# Side-chain changes in a minibinder against a helix-turn-helix protein

The target was a helix-turn-helix protein from Thermodesulfobacteriota, or possibly one domain of it.

Target sequence: MDDLSFENFKDEALKNTAVKKEYDALGPVFELRRKLIKLRTAKGVTQEQLARIMGTNKSNISRLESGENISYPTFKTISKYAAALGYKVDIEFRPV

Starting binder sequence: SKLKKAIKKVNKLLKKAGKKNSPRKYALKIQDMDRFFGVAKILKENNINLSEKEELKMLKKTVKDIGKVLPISKKDIEEVFQ

Predicted structure:
């Protein structure tokens, strides 16, 4: 899906430095969410199936992947999510 | 296309809401739309091709989630997806 109207809208909106600052601050948690979704869908695992493996309910997986409130999941939660799909988590720090 | 028109209408709703709300709330909405496009890309990479009806349903869900943080009326949402 290649839609330039949203990209043009986004580029214009981010010219406001206060908006860009908040957008950049939210980037890491949204990037993490996308990576988790990519990992699960690549394995062909539904949210319900993953919840069963992790010993939790579907609504907790749904909240983790797209929840209403912006909060960072704990490292324990991320590690359990990855482990349930056969992955381990490595952390890397990059200079700015 | 019907999806392209819906996205343009969503852009208008977000712009209107952004003028009346904090930069953080506006940034959240932009990030939610980025997530919508990112998920659609992930599905295509995994050889899952959505119909236009399915893409519209996914977009509608994204806009409803946006509406939980910004005041977007049910009427405005329905107008986008008529």
């Amino acid at each position: 899906m290649d839609d330039l109207s949203f990209e043009n809208f986004k580029d214009e909106a981010l010219k406001n430095t206060a908006v860009k600052k908040e957008y950049d601050a939210l980037g890491p948690v949204f990037e993490l969410r996308r990576k988790l979704i990519k990992l699960r869908t690549a394995k062909g695992v539904t949210q319900e199936q993953l919840a069963r493996i992790m010993g939790t309910n579907k609504s907790n997986i749904s909240r983790l992947e797209s929840g209403e409130n912006i909060s960072y999941p704990t490292f324990k939660t991320i590690s359990k999510y990855a482990a349930a799909l056969g992955y381990k988590v490595d952390i890397e720090f990059r200079p700015v | 296309s019907k999806l392209k028109k819906a996205i343009k209408k969503v852009n208008k709703l977000l712009k209107k809401a952004g003028k009346k709300n904090s930069p953080r709330k506006y940034a959240l909405k932009i990030q939610d739309m980025d997530r919508f496009f990112g998920v659609a890309k992930i599905l295509k990479e995994n050889n899952i091709n959505l119909s236009e009806k399915e893409e519209l349903k996914m977009l509608k869900k994204t806009v409803k989630d946006i509406g939980k943080v910004l005041p977007i009326s049910k009427k405005d949402i329905e107008e986008v997806f008529q």

All structures and effects on binding described here were computed rather than measured.

## Phenylalanine 36 to glutamine

In the starting binder, which served as the first baseline, Phe36 of helix 2 rested against the target's Met1. Changing it to glutamine gave a far poorer predicted binder. The mutant could not be placed reliably on the target, so no new contacts could be assigned. A polar amide may have been a poor substitute for the ring's hydrophobic packing, whether at the interface or within the binder.

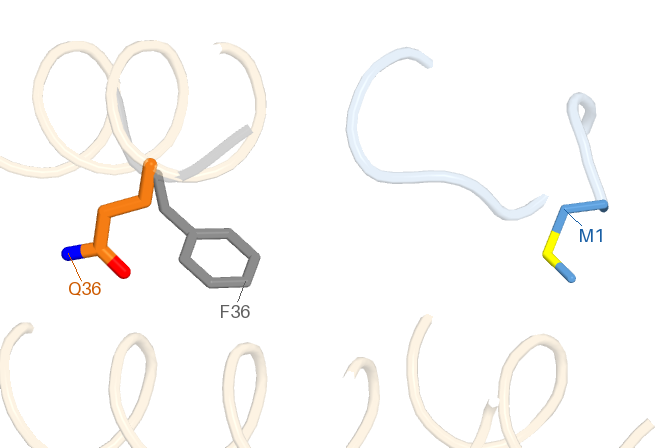
Phenylalanine 36 to glutamine beside target Met1, with the old side chain in gray, the new one in orange and the target residue in blue. The close-ups each come from a single predicted structure, whose polar contacts are dashed; the text counts only contacts that most of the models share.

## Leucine 14 to phenylalanine, arginine 24 to proline, phenylalanine 37 to tryptophan

Leu14 in binder helix 1 touched target Phe9. In helix 2, Arg24 formed a salt bridge with target Glu22, and Phe37 lay against target Met1, Asp3 and Phe6. Together the changes were predicted to be strongly deleterious, and the baseline was kept. No dependable model of the complex emerged. Proline may have strained the helix, or the larger rings may have crowded the interface.

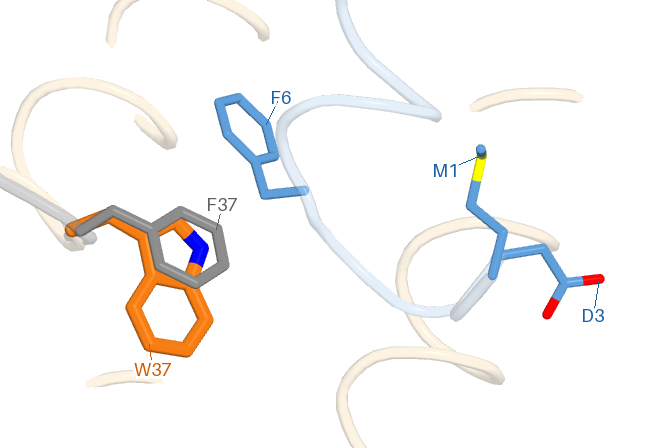
Phenylalanine 37 to tryptophan, with target Met1, Asp3 and Phe6.

## Leucine 3 to tyrosine

Near the start of binder helix 1, Leu3 contacted target Met1. Tyrosine here was predicted to be neutral and was not adopted. It only grazed target Asp3, while binder Asp32 and Arg35 gained contact with target Phe30. Binder Phe36 and Phe37 both left target Met1 at no net cost, suggesting that this contact alone did not explain the earlier sensitivity of position 36.

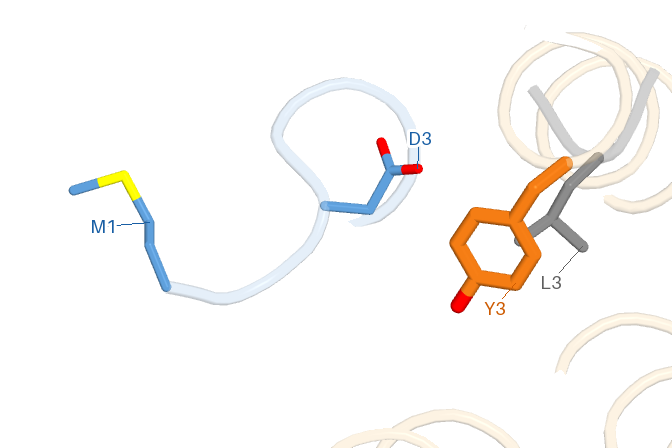
Leucine 3 to tyrosine, with target Met1 and Asp3.

## Asparagine 11 to glutamate, leucine 28 to serine, phenylalanine 37 to serine

Asn11 in binder helix 1 hydrogen-bonded to the backbone of target Ser5 and touched target Phe6 and Phe9. Leu28 in helix 2 met target Leu26, Phe30 and Ile70, while Phe37 covered the target's N-terminal region. The modelled interaction got much weaker, and the mutant was set aside. Its position on the target was uncertain, but small polar serines plausibly stripped packing from these hydrophobic patches, and glutamate may have put a charge against aromatic rings.

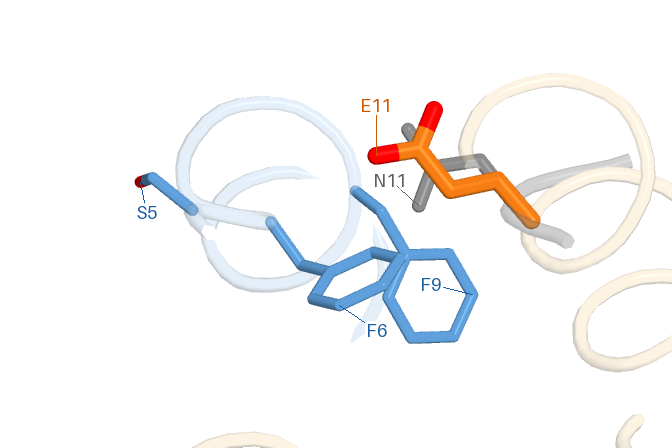
Asparagine 11 to glutamate, with target Ser5, Phe6 and Phe9.

## Tyrosine 26 to methionine, alanine 27 to tyrosine, lysine 44 to leucine

Along binder helix 2, Tyr26 lay on target Phe9, Ala13 and Val19, Ala27 sat against target Glu22 and Tyr23, and Lys44 brushed target Met1. The combination was predicted to destabilize the complex severely and was dropped. No clear binding arrangement remained. Tyrosine may have been too large for the space alanine occupied, although losing the ring at position 26 could also have mattered.

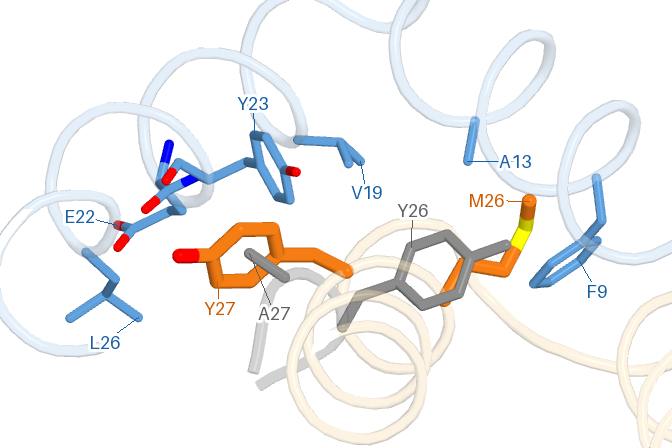
Alanine 27 to tyrosine and tyrosine 26 to methionine, with target Phe9, Ala13, Val19, Glu22 and Tyr23.

## Tyrosine 26, glutamine 31 and phenylalanine 37 to leucine

Gln31, midway along binder helix 2, hydrogen-bonded to the backbone of target Tyr23 and touched target Leu26 and Phe30. The binder's Tyr26 and Phe37 leaned on target Phe9 and Phe6, respectively. With leucine at all three positions, the mutant was a much poorer predicted binder, so the baseline stood. The complex could not be modelled with confidence. Leucine offers neither a ring nor a side-chain hydrogen bond, so hydrophobicity alone was probably insufficient.

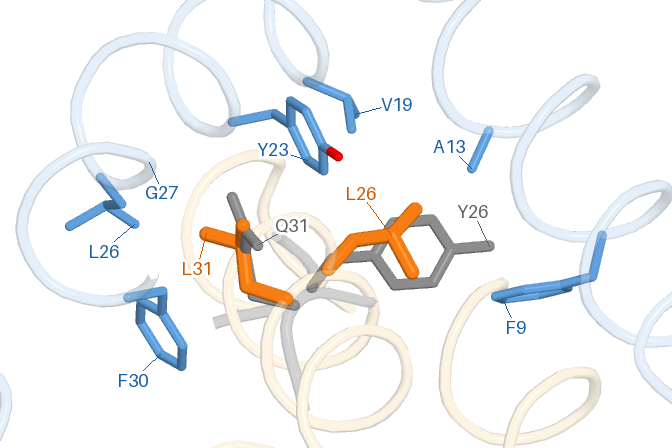
Glutamine 31 and tyrosine 26 to leucine, with target Phe9, Val19, Tyr23, Leu26 and Phe30.

## Arginine 35 to histidine

Arg35 in binder helix 2 rested on target Ser66. With histidine in its place, the modelled interaction got much stronger, and this mutant became the baseline.

His35 nestled among target Phe30, Arg33, Arg34 and Ser66, forming hydrogen bonds to Arg34 and to the backbone of target Glu65. Farther along the helix, binder Ile42 reached target Arg34, and binder Asn46 bonded to the backbone of target Lys38. A compact, mostly uncharged ring that can both donate and accept hydrogen bonds probably suited this arginine-lined site better than another long, positive side chain.

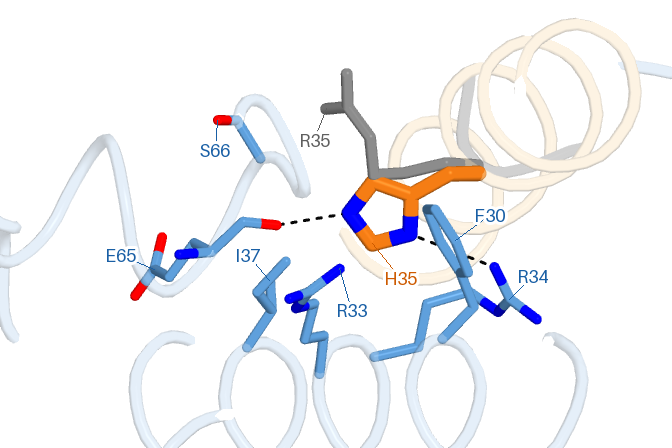
Arginine 35 to histidine, with target Phe30, Arg33, Arg34, Glu65 and Ser66.

## Aspartate 32 to lysine, phenylalanine 37 to glycine, glutamate 45 to alanine

In binder helix 2, Asp32 skimmed target Phe30 and Gly67, Phe37 contacted target Met1, Asp3 and Phe6, and Glu45 made a salt bridge with target Lys38. These changes were predicted to be deleterious and were not retained. Lys32 settled on target Phe30 and bonded to the backbone of target Gly67, but Gly37 kept only a faint contact with target Met1, and Ala45 had no lasting partner. The lost packing and salt bridge, perhaps with glycine's flexibility, apparently outweighed any gain.

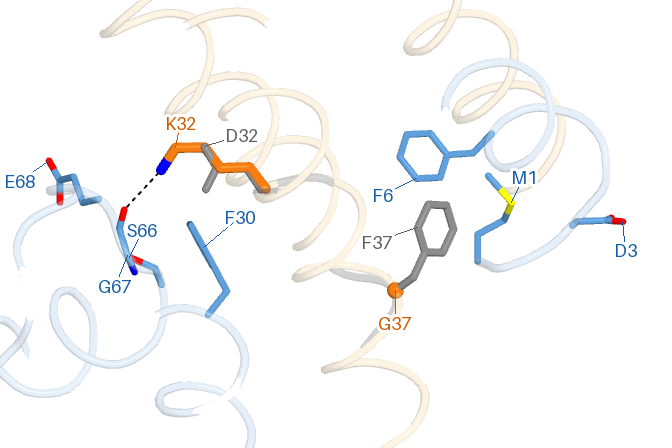
Aspartate 32 to lysine and phenylalanine 37 to glycine, with target Met1, Asp3, Phe6, Phe30 and Gly67.

## Histidine 35 to serine, phenylalanine 36 to histidine, asparagine 46 to threonine

Binder His35 filled the site beside target Arg34, and Phe36 touched target Met1. Asn46, late in helix 2, lay against target Thr41 and Ala42, with hydrogen bonds to Thr41 and the Lys38 backbone. The mutant was a far poorer predicted binder than the baseline and was discarded. Ser35 scarcely reached target Phe30 and Arg34, His36 made no consistent contact, and Thr46 kept the packing without the hydrogen bonds. Emptying the His35 site was a likely cause, though the other changes may have contributed.

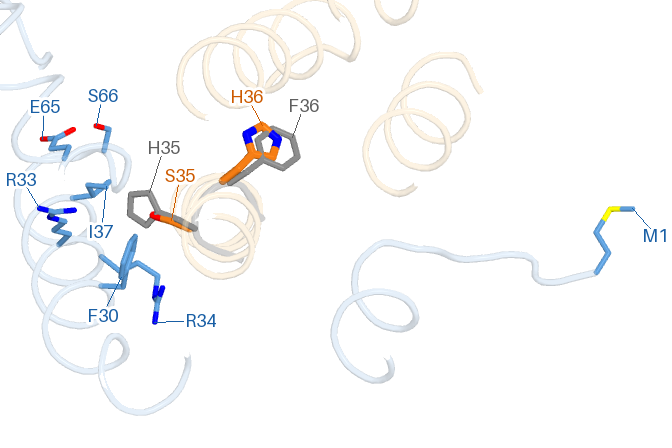
Histidine 35 to serine and phenylalanine 36 to histidine, with target Met1, Phe30, Arg33, Arg34, Glu65 and Ser66.

## Arginine 24 to lysine

Binder Arg24 paired with target Glu22 through packing and a salt bridge. Lysine left the modelled interaction essentially unchanged, and arginine stayed. Lys24 still touched the glutamate but lacked the salt bridge, which suggested that the charge pair contributed little.

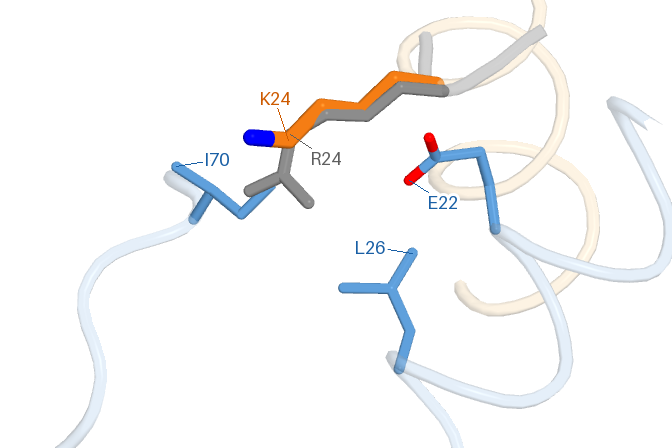
Arginine 24 to lysine, with target Glu22, Leu26 and Ile70.

## Leucine 14 to tryptophan, aspartate 34 to arginine, histidine 35 to tyrosine

Binder Leu14 touched target Phe9. Asp34 in helix 2, although close to the like charge of target Glu7, formed a salt bridge with target Lys10 and a hydrogen bond with target Tyr23. Its neighbour His35 bonded to target Arg34 and Glu65. Replacing all three was predicted to destabilize the complex greatly, and the baseline was kept. No trustworthy placement was found. Arginine may have been repelled by target Lys10, and either enlarged ring may have overfilled its site.

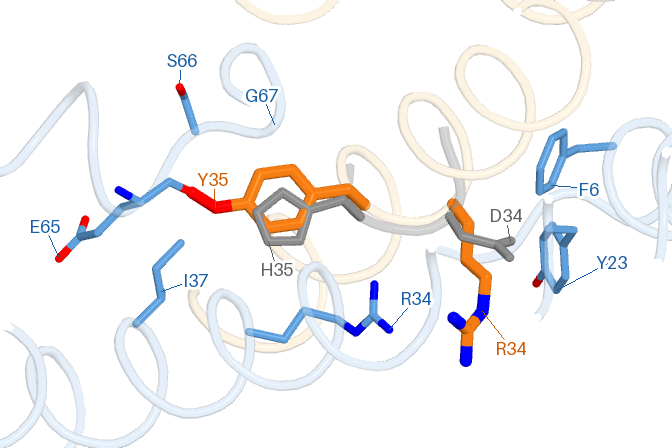
Histidine 35 to tyrosine and aspartate 34 to arginine, with target Phe6, Tyr23, Arg34, Glu65 and Ser66.

## Asparagine 11 to aspartate, leucine 28 to isoleucine, aspartate 34 to proline

Binder Asn11 bonded to target Ser5, Leu28 met target Leu26, Phe30 and Ile70, and Asp34 engaged target Lys10 and Tyr23. The modelled interaction got far weaker, and none of the changes was kept. Asp11 made only glancing contact with target Phe6 and Phe9, Ile28 no longer reached target Phe30, and Pro34 touched just target Phe6. Proline removed the polar links at position 34 and probably distorted helix 2, but its share of the loss could not be separated.

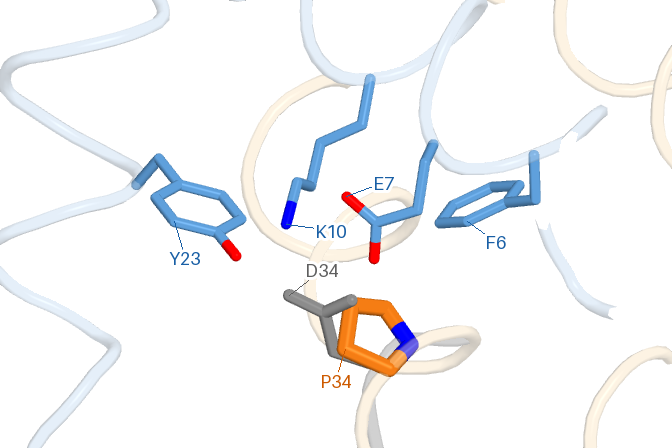
Aspartate 34 to proline, with target Phe6, Glu7, Lys10 and Tyr23.

## Leucine 28 to phenylalanine, aspartate 32 to lysine, asparagine 46 to glutamine

Binder Leu28 occupied the hydrophobic patch of target Leu26, Phe30 and Ile70, Asp32 lay at its edge, and Asn46 bonded to target Lys38 and Thr41. This set was predicted to be beneficial and became the baseline.

Phe28 spread across target Phe30, Asn69 and Ile70. Lys32 lay along target Phe30 and bonded to the backbone of target Ser66, while Gln46 preserved asparagine's contacts. Binder helix 1 lost contacts with target Met1 and Ser5. The broader ring and lysine's long reach may have improved the fit around target Phe30, although neither change was tested alone.

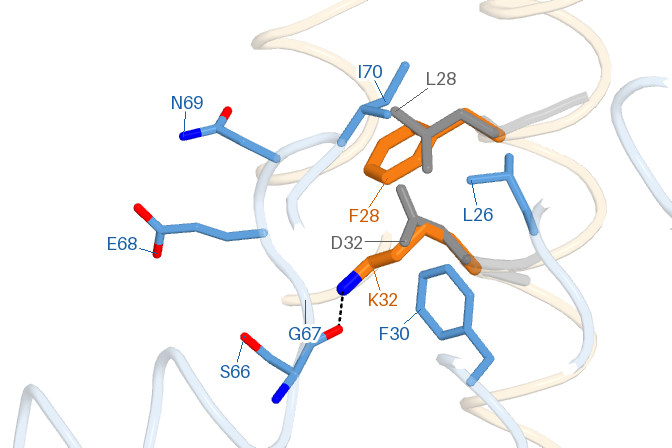
Leucine 28 to phenylalanine and aspartate 32 to lysine, with target Leu26, Phe30, Ser66, Asn69 and Ile70.

## Arginine 24 to glutamate, lysine 29 to glycine, glutamine 46 to asparagine

In binder helix 2, Arg24 now touched target Glu22 and Ile70, Lys29 touched target Phe9, and Gln46 bonded to target Lys38 and Thr41. The changes were predicted to stabilize the complex, and all were carried into the baseline.

Glu24 kept arginine's packing despite facing a like charge, Gly29 had no persistent contact, and the restored Asn46 bonded to target Thr41 but not Lys38. Elsewhere, binder Asn11, Ile48 and Val69 gained contact with target Phe9, Thr41 and Ile70, respectively, while other packing was lost. The contacts did not readily explain the improvement.

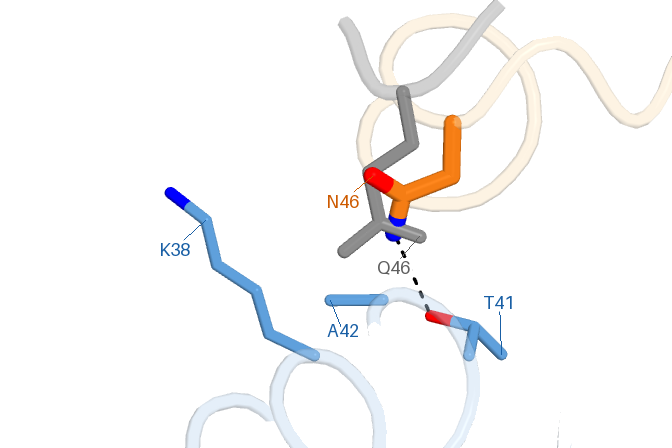
Glutamine 46 to asparagine, with target Lys38, Thr41 and Ala42.

## Asparagine 11 to serine

In this baseline, binder Asn11 touched target Phe6 and Phe9 but no longer bonded to target Ser5. The serine mutant was neither a better nor a poorer predicted binder, so asparagine remained. Ser11 retained only target Phe9, which binder Lys15 and Ile30 now also reached, perhaps compensating for the smaller side chain.

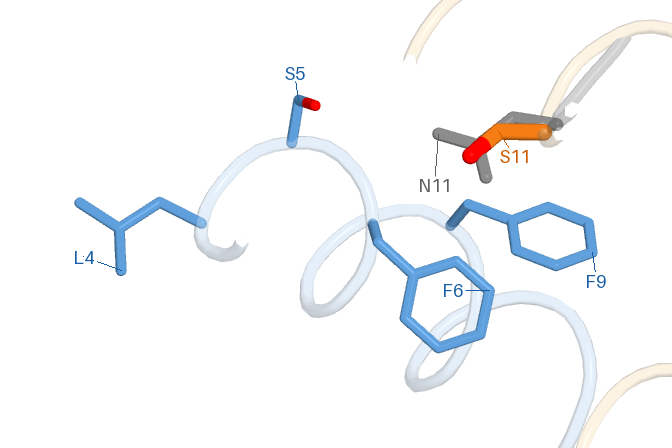
Asparagine 11 to serine, with target Ser5, Phe6 and Phe9.

## Glutamate 24 to lysine

Binder Glu24 sat against target Ile70 and the similarly charged Glu22. Reversing its charge was predicted to be neutral, and the baseline was unchanged. Lys24 touched the same residues without forming a salt bridge. Charge seemed to matter little here, possibly because water screened it.

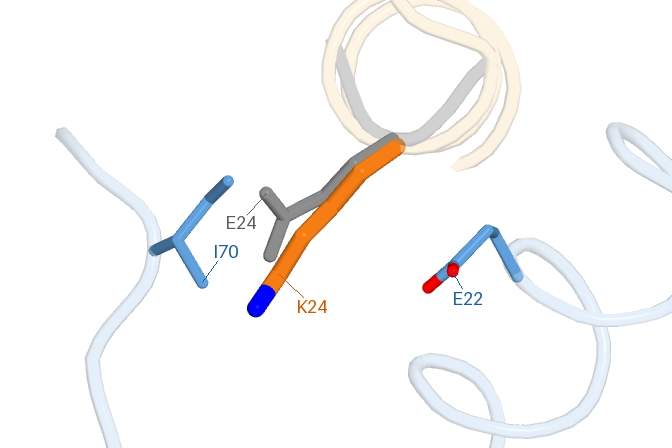
Glutamate 24 to lysine, with target Glu22 and Ile70.

## The resulting design and the target's preferences

The best design was a far better predicted binder than the start. It carried arginine 24 to glutamate, leucine 28 to phenylalanine, lysine 29 to glycine, aspartate 32 to lysine and arginine 35 to histidine.

Final binder sequence: SKLKKAIKKVNKLLKKAGKKNSPEKYAFGIQKMDHFFGVAKILKENNINLSEKEELKMLKKTVKDIGKVLPISKKDIEEVFQ

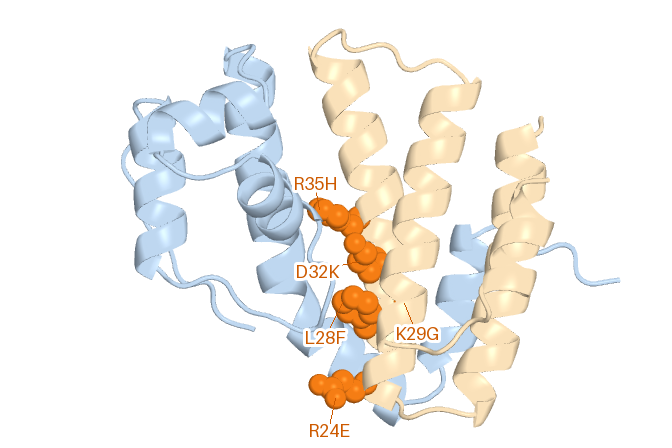
The final complex, with the target in pale blue, the binder in pale orange and side chains that differ from the start as orange spheres.

The predictions favored an interface carried by binder helix 2. The clearest preference was for histidine at position 35, packing and hydrogen-bonding among target Phe30, Arg33, Arg34 and Glu65. An aromatic ring at 28 and lysine at 32 also appeared to suit target Phe30 and the nearby loop, though their support came from combined changes.

Elsewhere, the favored designs kept aromatic residues at binder positions 26 and 37 against target Phe9 and Phe6, a small residue at 27, glutamine at 31 for the target's Tyr23 backbone, aspartate at 34 for target Lys10 and Tyr23, and an amide at 46 for target Thr41. These preferences were likewise inferred from combinations. Binder Phe36 was strongly favored over glutamine in a direct comparison, despite making no steady target contact in the final model.

There was room for tyrosine at binder position 3, serine at 11 and either charge at 24. The predictions disfavored mutants that put proline in helix 2, replaced Phe37 or Asp34, placed an acid at 11, or enlarged the side chains at 14 or 27.